# Side-chain substitutions in a nanobody against a DUF1652 domain-containing protein

The target, from a DUF1652 domain-containing protein: MFPLLQLCQIVESGFYPLSCTCTVNPDGSLRVTIIDPESGRVKLLITGVSTATLTSVRETANFIGELRTELKAGRRAFAG

The starting nanobody (VHH): QVQLVESGGGMVQPGGSLRLSCAASGFTSEDNFMSWVRRAPGKGPEWVSYIIEVLGIIDYADSVKGRFTISRDNAKNTLYLQMNSLKPEDTALYYCARKDIIRTEDNRPIWGQGTQVTVSS

Predicted complex (target, then binder):
């Protein structure tokens, strides 16, 4: 299991060339914001992401992959 | 200290293929972001492809998807870029870059010297 800070850094790494900010909410869930750095537009915002299943490298990579799929589908998930 | 050395560039006709290599030396870990970036004449840097090996994540710029393949040989500490169906617009100086995923202090990428790819008839 990753420490939560390291988990956030790993998630942040997965969306280049987009900018990703991952923070830990007071309840221990994650807030993931993905922004096009050229326009400043929010491409994806997910709040309240549970870390209960993000306990291994594989599970974390799967989570990142799901978000990348949503981004490539062109959806604007602004409200989470 | 990690050093990156690119090789495999050269002149090729349109439609041809080249394989670039980026050999890493010094202390390296698998918890890194490695990428290929190119700089065409008169243009700024353009990311081409990257790999996050420990996460199994690979991506490509739209302009090279289906033509270029990034890969890594961990036993040789070498990153590759297989470039097929080359076009004149692929002409550029190609750089390899490495950046640690887990940031402790200085998070600046490490760059190689670049290898020139020229696609012309």
């Amino acid at each position: 299991m990753f420490p939560l800070l390291q988990l956030c850094q790993i998630v942040e790494s997965g969306f280049y060339p987009l900018s990703c900010t991952c923070t830990v909410n007071p309840d221990g869930s994650l807030r993931v914001t993905i922004i096009d750095p050229e326009s400043g537009r929010v491409k994806l915002l997910i709040t309240g992401v549970s870390t209960a299943t993000l306990t291994s490298v594989r599970e974390t990579a799967n989570f990142i992959g799901e978000l990348r799929t949503e981004l490539k589908a062109g959806r604007r998930a602004f409200a989470g | 200290q990690v050093q990156l050395v690119e090789s495999g560039g050269g002149m090729v006709q349109p439609g041809g293929s080249l394989r670039l290599s980026c050999a890493a030396s010094g202390f390296t870990s698998e918890d890194n972001f490695m990428s290929w970036v190119r700089r065409a004449p008169g243009k700024g840097p353009e990311w081409v492809s990257y790999i996050i090996e420990v996460l199994g994540i690979i991506d490509y710029a739209d302009s090279v998807k289906g033509r270029f393949t990034i890969s890594r040989d961990n036993a040789k500490n070498t990153l590759y870029l297989q470039m097929n169906s080359l076009k004149p617009e692929d002409t550029a100086l190609y750089y390899c870059a490495r950046k640690d995923i887990i940031r402790t202090e200085d998070n600046r990428p490490i760059w190689g010297q670049g290898t020139q790819v020229t696609v012309s008839s």

The target site comprised helical residues (Gln6, Gln9, Ile10, Ser13, Gly14, Val57, Ala61, Ile64 and Arg68) and loop residues (Phe2, Phe15, Tyr16 and Pro17). The nanobody met it with its binding loops, CDR1 to CDR3, and part of its framework. Numbering runs sequentially along each chain and follows no antibody convention.

All structures and changes in binding were computed, and none was checked by experiment. Each mutant was compared with the working design, the best sequence up to that point, from which it was made.

## 1. D59Y

Asp59 in CDR2, which lay against target Arg68 and formed salt bridges with it and Lys72, became tyrosine. Taken on its own, D59Y was predicted to disfavor binding. The mutant could not be placed reliably on the target. Removing a negative charge beside these basic residues was the likely cost.

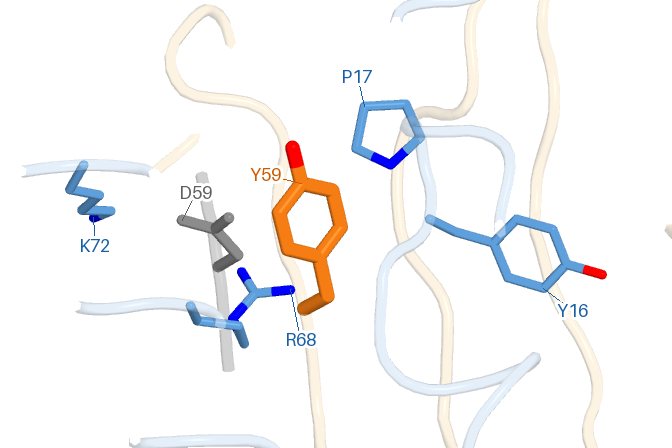
D59Y is shown with the old side chain in gray, the new one in orange, and target Tyr16, Pro17, Arg68 and Lys72 in blue. Throughout, dashed lines are the polar contacts of just the one model drawn; the description keeps to bonds found in a majority of the models.

## 2. Y50F

Phenylalanine replaced Tyr50 in CDR2, which rested against target Tyr16 and hydrogen-bonded to its backbone and to Arg68. In this mutant, interaction with the target was expected to be disfavored. Its binding geometry was uncertain, but phenylalanine lacks only the hydroxyl, which suggested that the hydrogen bonds mattered.

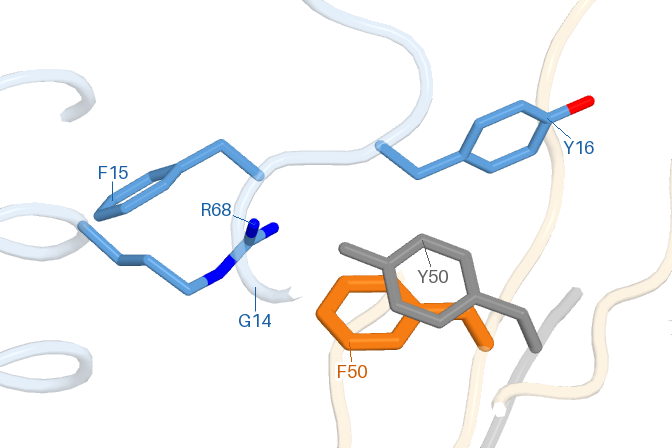
Y50F is shown with target Gly14, Phe15, Tyr16 and Arg68.

## 3. L55I

Leu55 in CDR2, in contact with target Ile10 and Ala61, became isoleucine. For L55I, the predicted affinity declined. No dependable structure emerged. Isoleucine is similarly hydrophobic but branches nearer the backbone, a shape that may have suited this nonpolar patch less well.

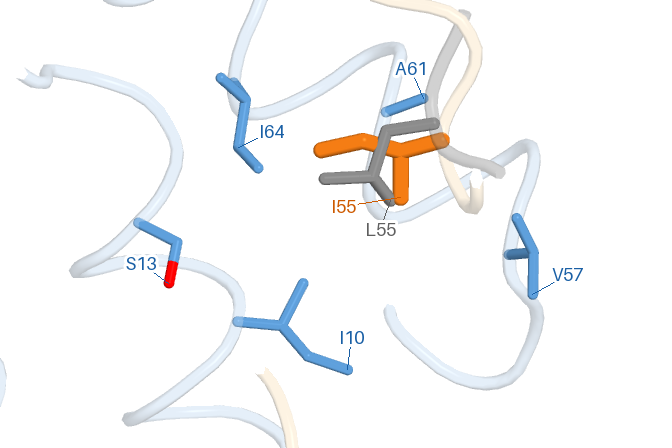
L55I is shown with target Ile10, Ser13, Val57, Ala61 and Ile64.

## 4. L55V and I57M

In CDR2, valine replaced Leu55, which touched target Ile10 and Ala61, and methionine replaced Ile57, which touched target Ile64. Taken together, the substitutions were predicted to disfavor binding. The new contacts were unresolved. Valine shares the early branching of isoleucine and methionine adds flexibility, so either could have been responsible.

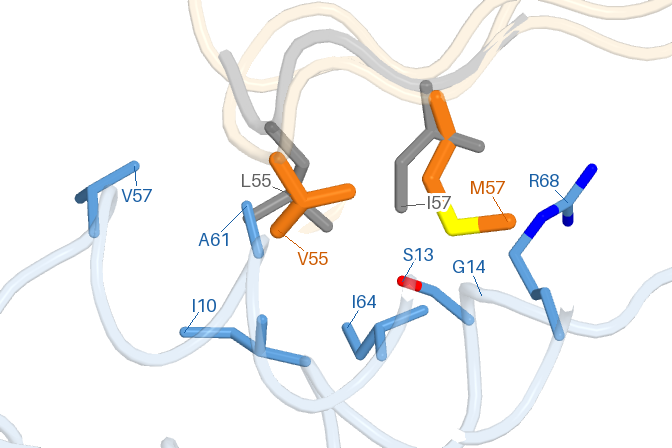
L55V and I57M are laid onto the earlier design's pose, with target Ile10, Ser13, Gly14, Val57, Ala61, Ile64 and Arg68.

## 5. R103N

Asparagine replaced Arg103 in CDR3. The arginine had touched target Gln9, hydrogen-bonded to it through its own backbone, and formed a salt bridge with target Glu12. With R103N, the modelled interaction was disfavored. The complex was poorly defined, but a short, neutral side chain probably gave up both reach and charge attraction.

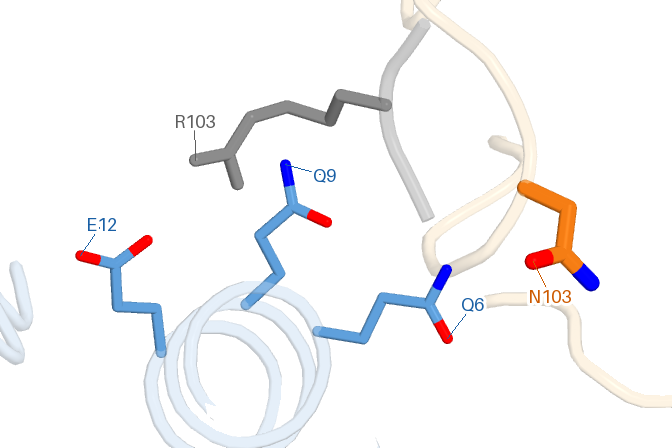
R103N is laid onto the earlier design's pose, with target Gln6, Gln9 and Glu12.

## 6. F33M

With the starting sequence still the working design, Phe33 in CDR1, which lay against target Tyr16, became methionine. For this mutant, the computed affinity improved, and F33M was carried forward.

Met33 made no persistent target contact. Binder Ile57 left target Ile64, and binder Asp59 lost its packing against target Arg68 but kept their salt bridge. Framework Lys65 no longer sat near target Lys72, which may have eased charge repulsion, although the contacts did not clearly explain the gain.

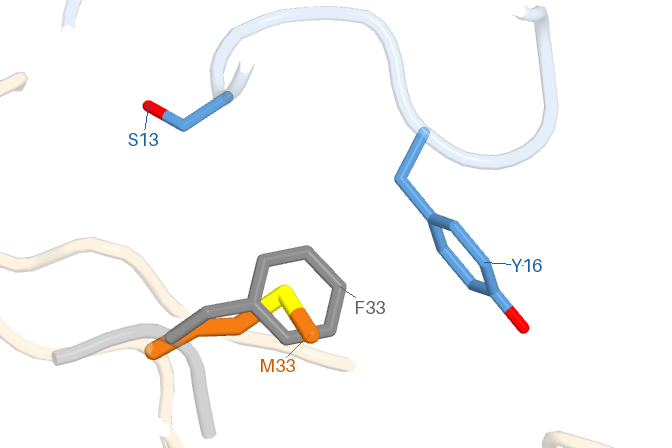
F33M is shown with target Ser13 and Tyr16.

## 7. I57L

Ile57 in CDR2, now resting against target Arg68, became leucine. By itself, I57L was predicted to disfavor binding strongly, and it was dropped. No reliable arrangement was found. The side chains are isomers, so the position was probably sensitive to shape.

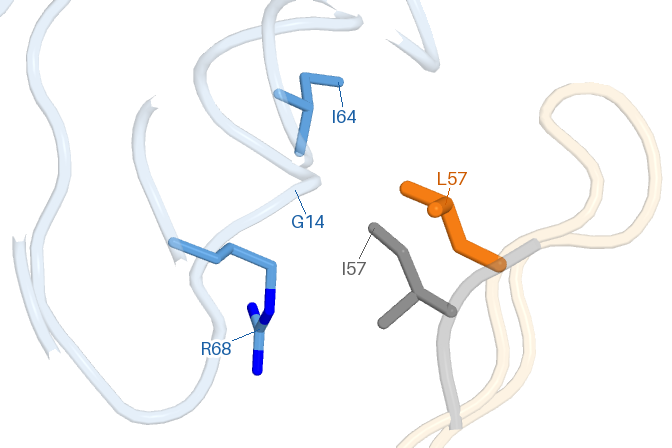
I57L is shown with target Gly14, Ile64 and Arg68.

## 8. D59E and R103H

Glutamate replaced binder Asp59, the salt-bridge partner of target Arg68, and histidine replaced binder Arg103, which engaged target Gln9 and Glu12. In the double mutant, interaction was expected to be disfavored, and neither substitution was kept. Its contacts could not be assigned. Glutamate may have carried its charge too far out, while histidine is shorter than arginine and mostly neutral, but their effects were inseparable.

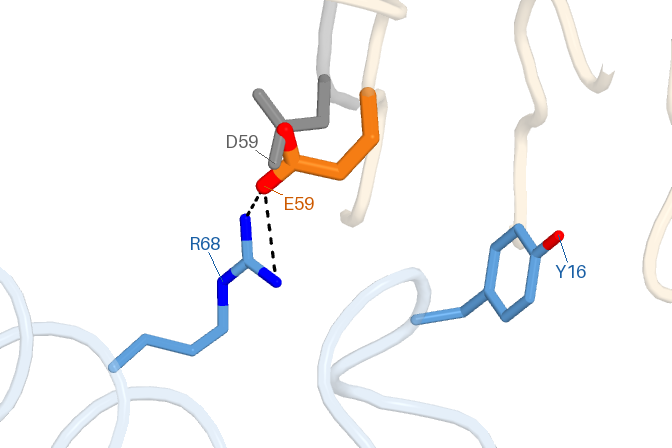
D59E is shown with target Tyr16 and Arg68.

## 9. I101T

Ile101 in CDR3, which lay against target Ser13, became threonine. For I101T, the predicted affinity declined sharply, and the working design stood. The mutant had no trustworthy placement. Threonine keeps a branched shape but introduces a hydroxyl, which may have been costly to bury near target Ile10.

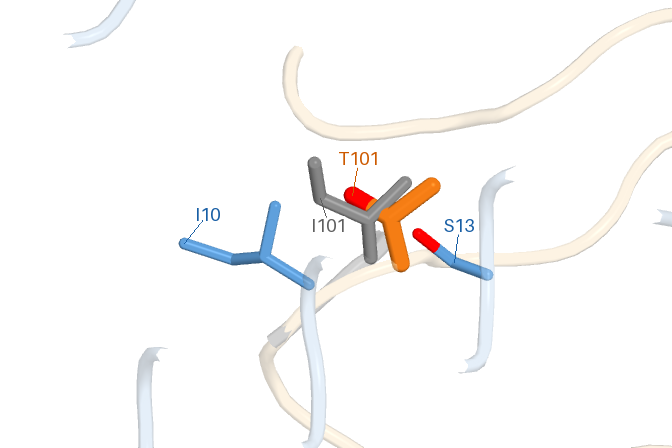
I101T is shown with target Ile10 and Ser13.

## 10. R103S

Serine replaced binder Arg103, which still contacted target Gln9 and paired with Glu12. Taken alone, R103S was predicted to disfavor binding, so arginine stayed. The geometry was again uncertain. Serine, like asparagine, could in principle keep a backbone hydrogen bond, so the loss probably reflected side-chain length or charge.

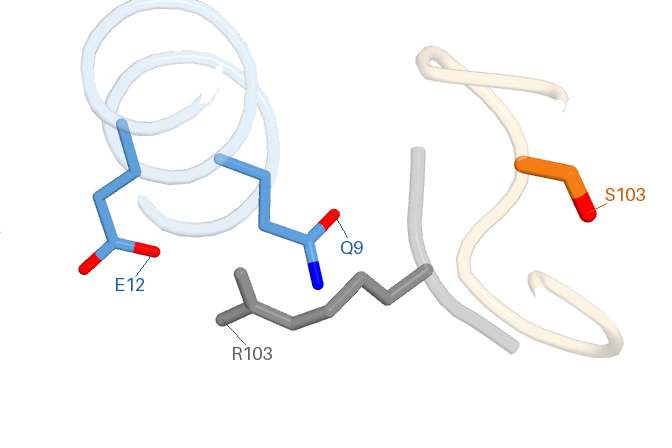
R103S is laid onto the earlier design's pose, with target Gln9 and Glu12.

## 11. V54F

Val54 in CDR2, which touched target Val57, became phenylalanine. With V54F, the modelled interaction was favored, and this mutant became the working design.

Phe54 lay against target Ile10 instead, while binder Arg103 lost its packing with target Gln9 and its salt bridge to Glu12. The larger ring plausibly buried enough nonpolar surface to outweigh those losses.

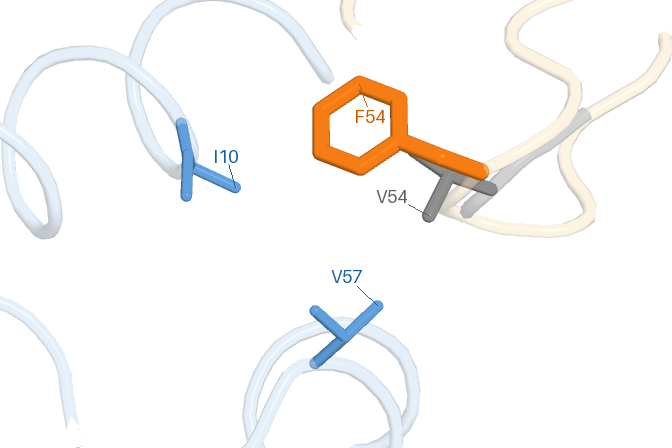
V54F is shown with target Ile10 and Val57.

## 12. D31Y and I101V

Tyrosine replaced Asp31 in CDR1, which had no lasting target contact, and valine replaced Ile101 in CDR3, which now touched target Ile10 and Ser13. For this mutant, the predicted affinity improved greatly, and both substitutions were carried forward.

Tyr31 met target Phe2, as did binder Ile102, while Val101 preserved the contacts of isoleucine. Covering the aromatic Phe2 was a likely source of the gain, but this mutant alone could not apportion the credit.

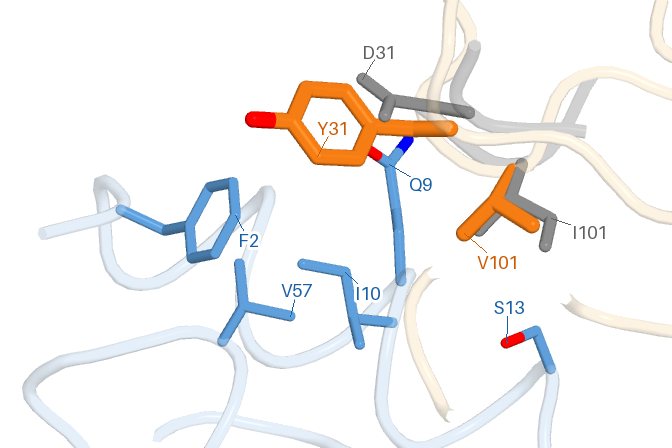
D31Y and I101V are shown with target Phe2, Gln9, Ile10, Ser13 and Val57.

## 13. Y31N

Binder Tyr31, lying against target Phe2, became asparagine. On its own, Y31N was predicted to disfavor binding strongly, so tyrosine was retained. Asn31 had no consistent partner on the target, and closer contact between binder Ile52 and target Ser13 did not compensate. Because binder Val101 was unchanged, the comparison pointed to a substantial contribution from the tyrosine ring.

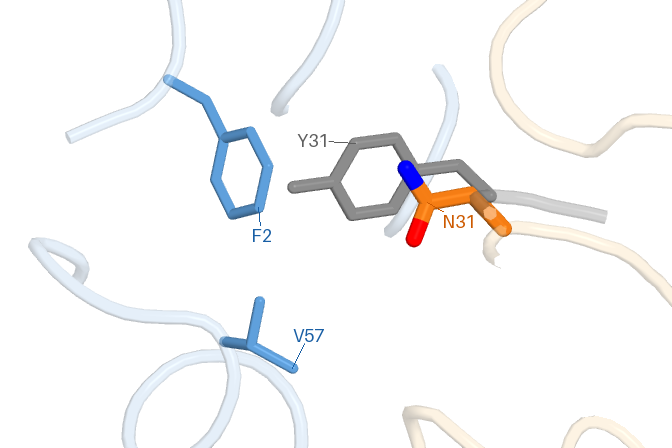
Y31N is shown with target Phe2 and Val57.

## 14. I52L

Leucine replaced Ile52 in CDR2, which only grazed target Ser13 and Gly14. In this mutant, interaction was expected to be disfavored, and isoleucine stayed.

Leu52 settled against target Ser13 and binder Ile57 reached target Ile64, but binder Met33 lost a contact it had by then formed with target Tyr16. The altered branching may have shifted neighboring side chains, at a cost greater than the value of the added contacts.

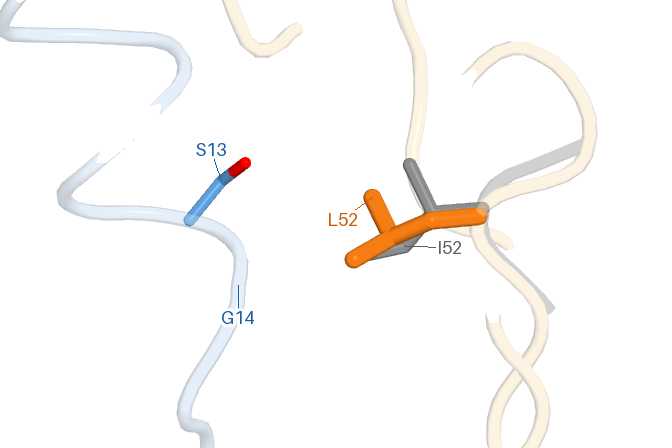
I52L is shown with target Ser13 and Gly14.

## 15. L55Y

Binder Leu55, now nestled among target Ile10, Ala61 and Ile64, became tyrosine. For L55Y, the computed affinity declined steeply, and the substitution was discarded. No credible complex was obtained. Together with the isoleucine result, this suggested a patch fitted to leucine, with little room for a bulky, polar-tipped ring.

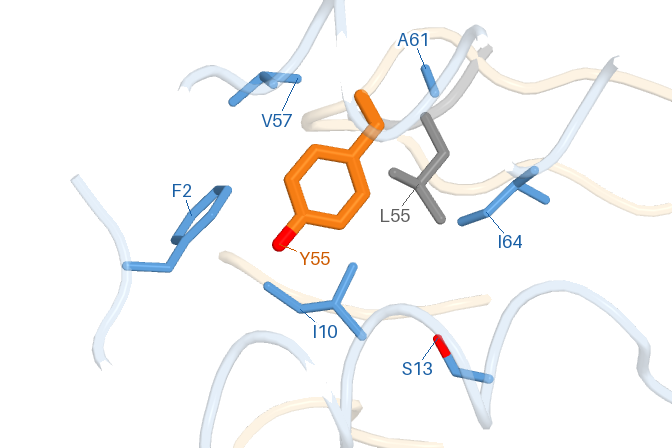
L55Y is shown with target Phe2, Ile10, Ser13, Val57, Ala61 and Ile64.

## 16. Y50V

Valine replaced binder Tyr50, which still lay against target Tyr16 and hydrogen-bonded to its backbone and to Arg68. Taken alone, Y50V was predicted to disfavor binding and was not kept. Val50 touched target Tyr16 without the hydrogen bonds, and binder Ile102 lost contact with target Phe2. As with Y50F, nonpolar contact apparently could not stand in for the hydroxyl.

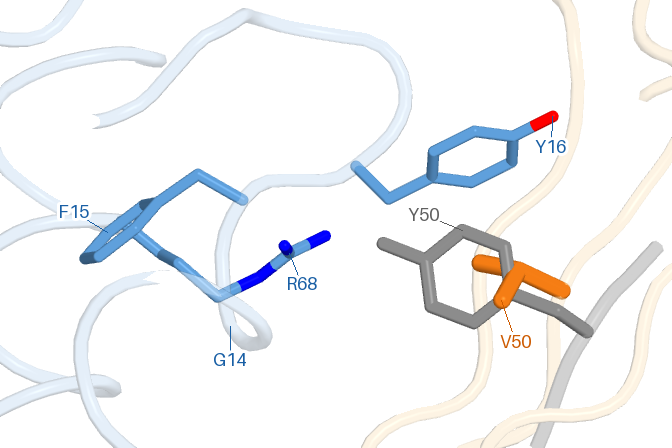
Y50V is shown with target Gly14, Phe15, Tyr16 and Arg68.

## The resulting design

Mutant 12, carrying D31Y, F33M, V54F and I101V, was the best overall. Its interface was modelled with confidence, and its predicted binding was far better than that of the starting nanobody.

Its sequence: QVQLVESGGGMVQPGGSLRLSCAASGFTSEYNMMSWVRRAPGKGPEWVSYIIEFLGIIDYADSVKGRFTISRDNAKNTLYLQMNSLKPEDTALYYCARKDVIRTEDNRPIWGQGTQVTVSS

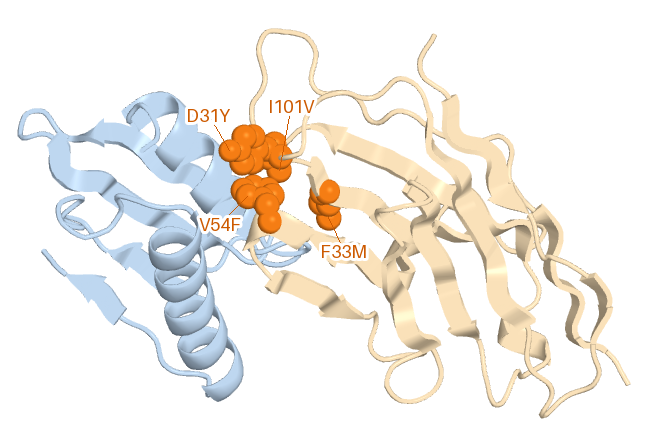
The whole final complex is shown with the target in pale blue, the binder in pale orange, and side chains that differ from the start as orange spheres.

## What the target wants from a binder

The predictions favored nonpolar coverage of target Ile10 and its surroundings. On the binder, this meant an aromatic ring at 54, leucine at 55 reaching target Ala61 and Ile64, and an aliphatic residue at 101. Binder Tyr31 extended that surface to target Phe2, alongside binder Ile102, which was never varied.

Around target Tyr16 and Arg68, they favored a hydrogen-bonding tyrosine at binder position 50, isoleucine at 57 and the short, acidic aspartate at 59. Methionine was preferred to phenylalanine at 33, for unclear reasons, and framework Trp47, also untested, covered target Tyr16 and Pro17. Arginine was preferred at binder position 103, although only its backbone hydrogen bond to target Gln9 remained in the final design.

The predictions argued against small polar residues at binder positions 31, 101 and 103, a bulky ring at 55, and loss of the hydroxyl at 50 or the charge at 59. Even exchanges between leucine and isoleucine at 52, 55 and 57 lowered predicted binding, suggesting that this surface called for the matching side-chain shape as well as hydrophobicity.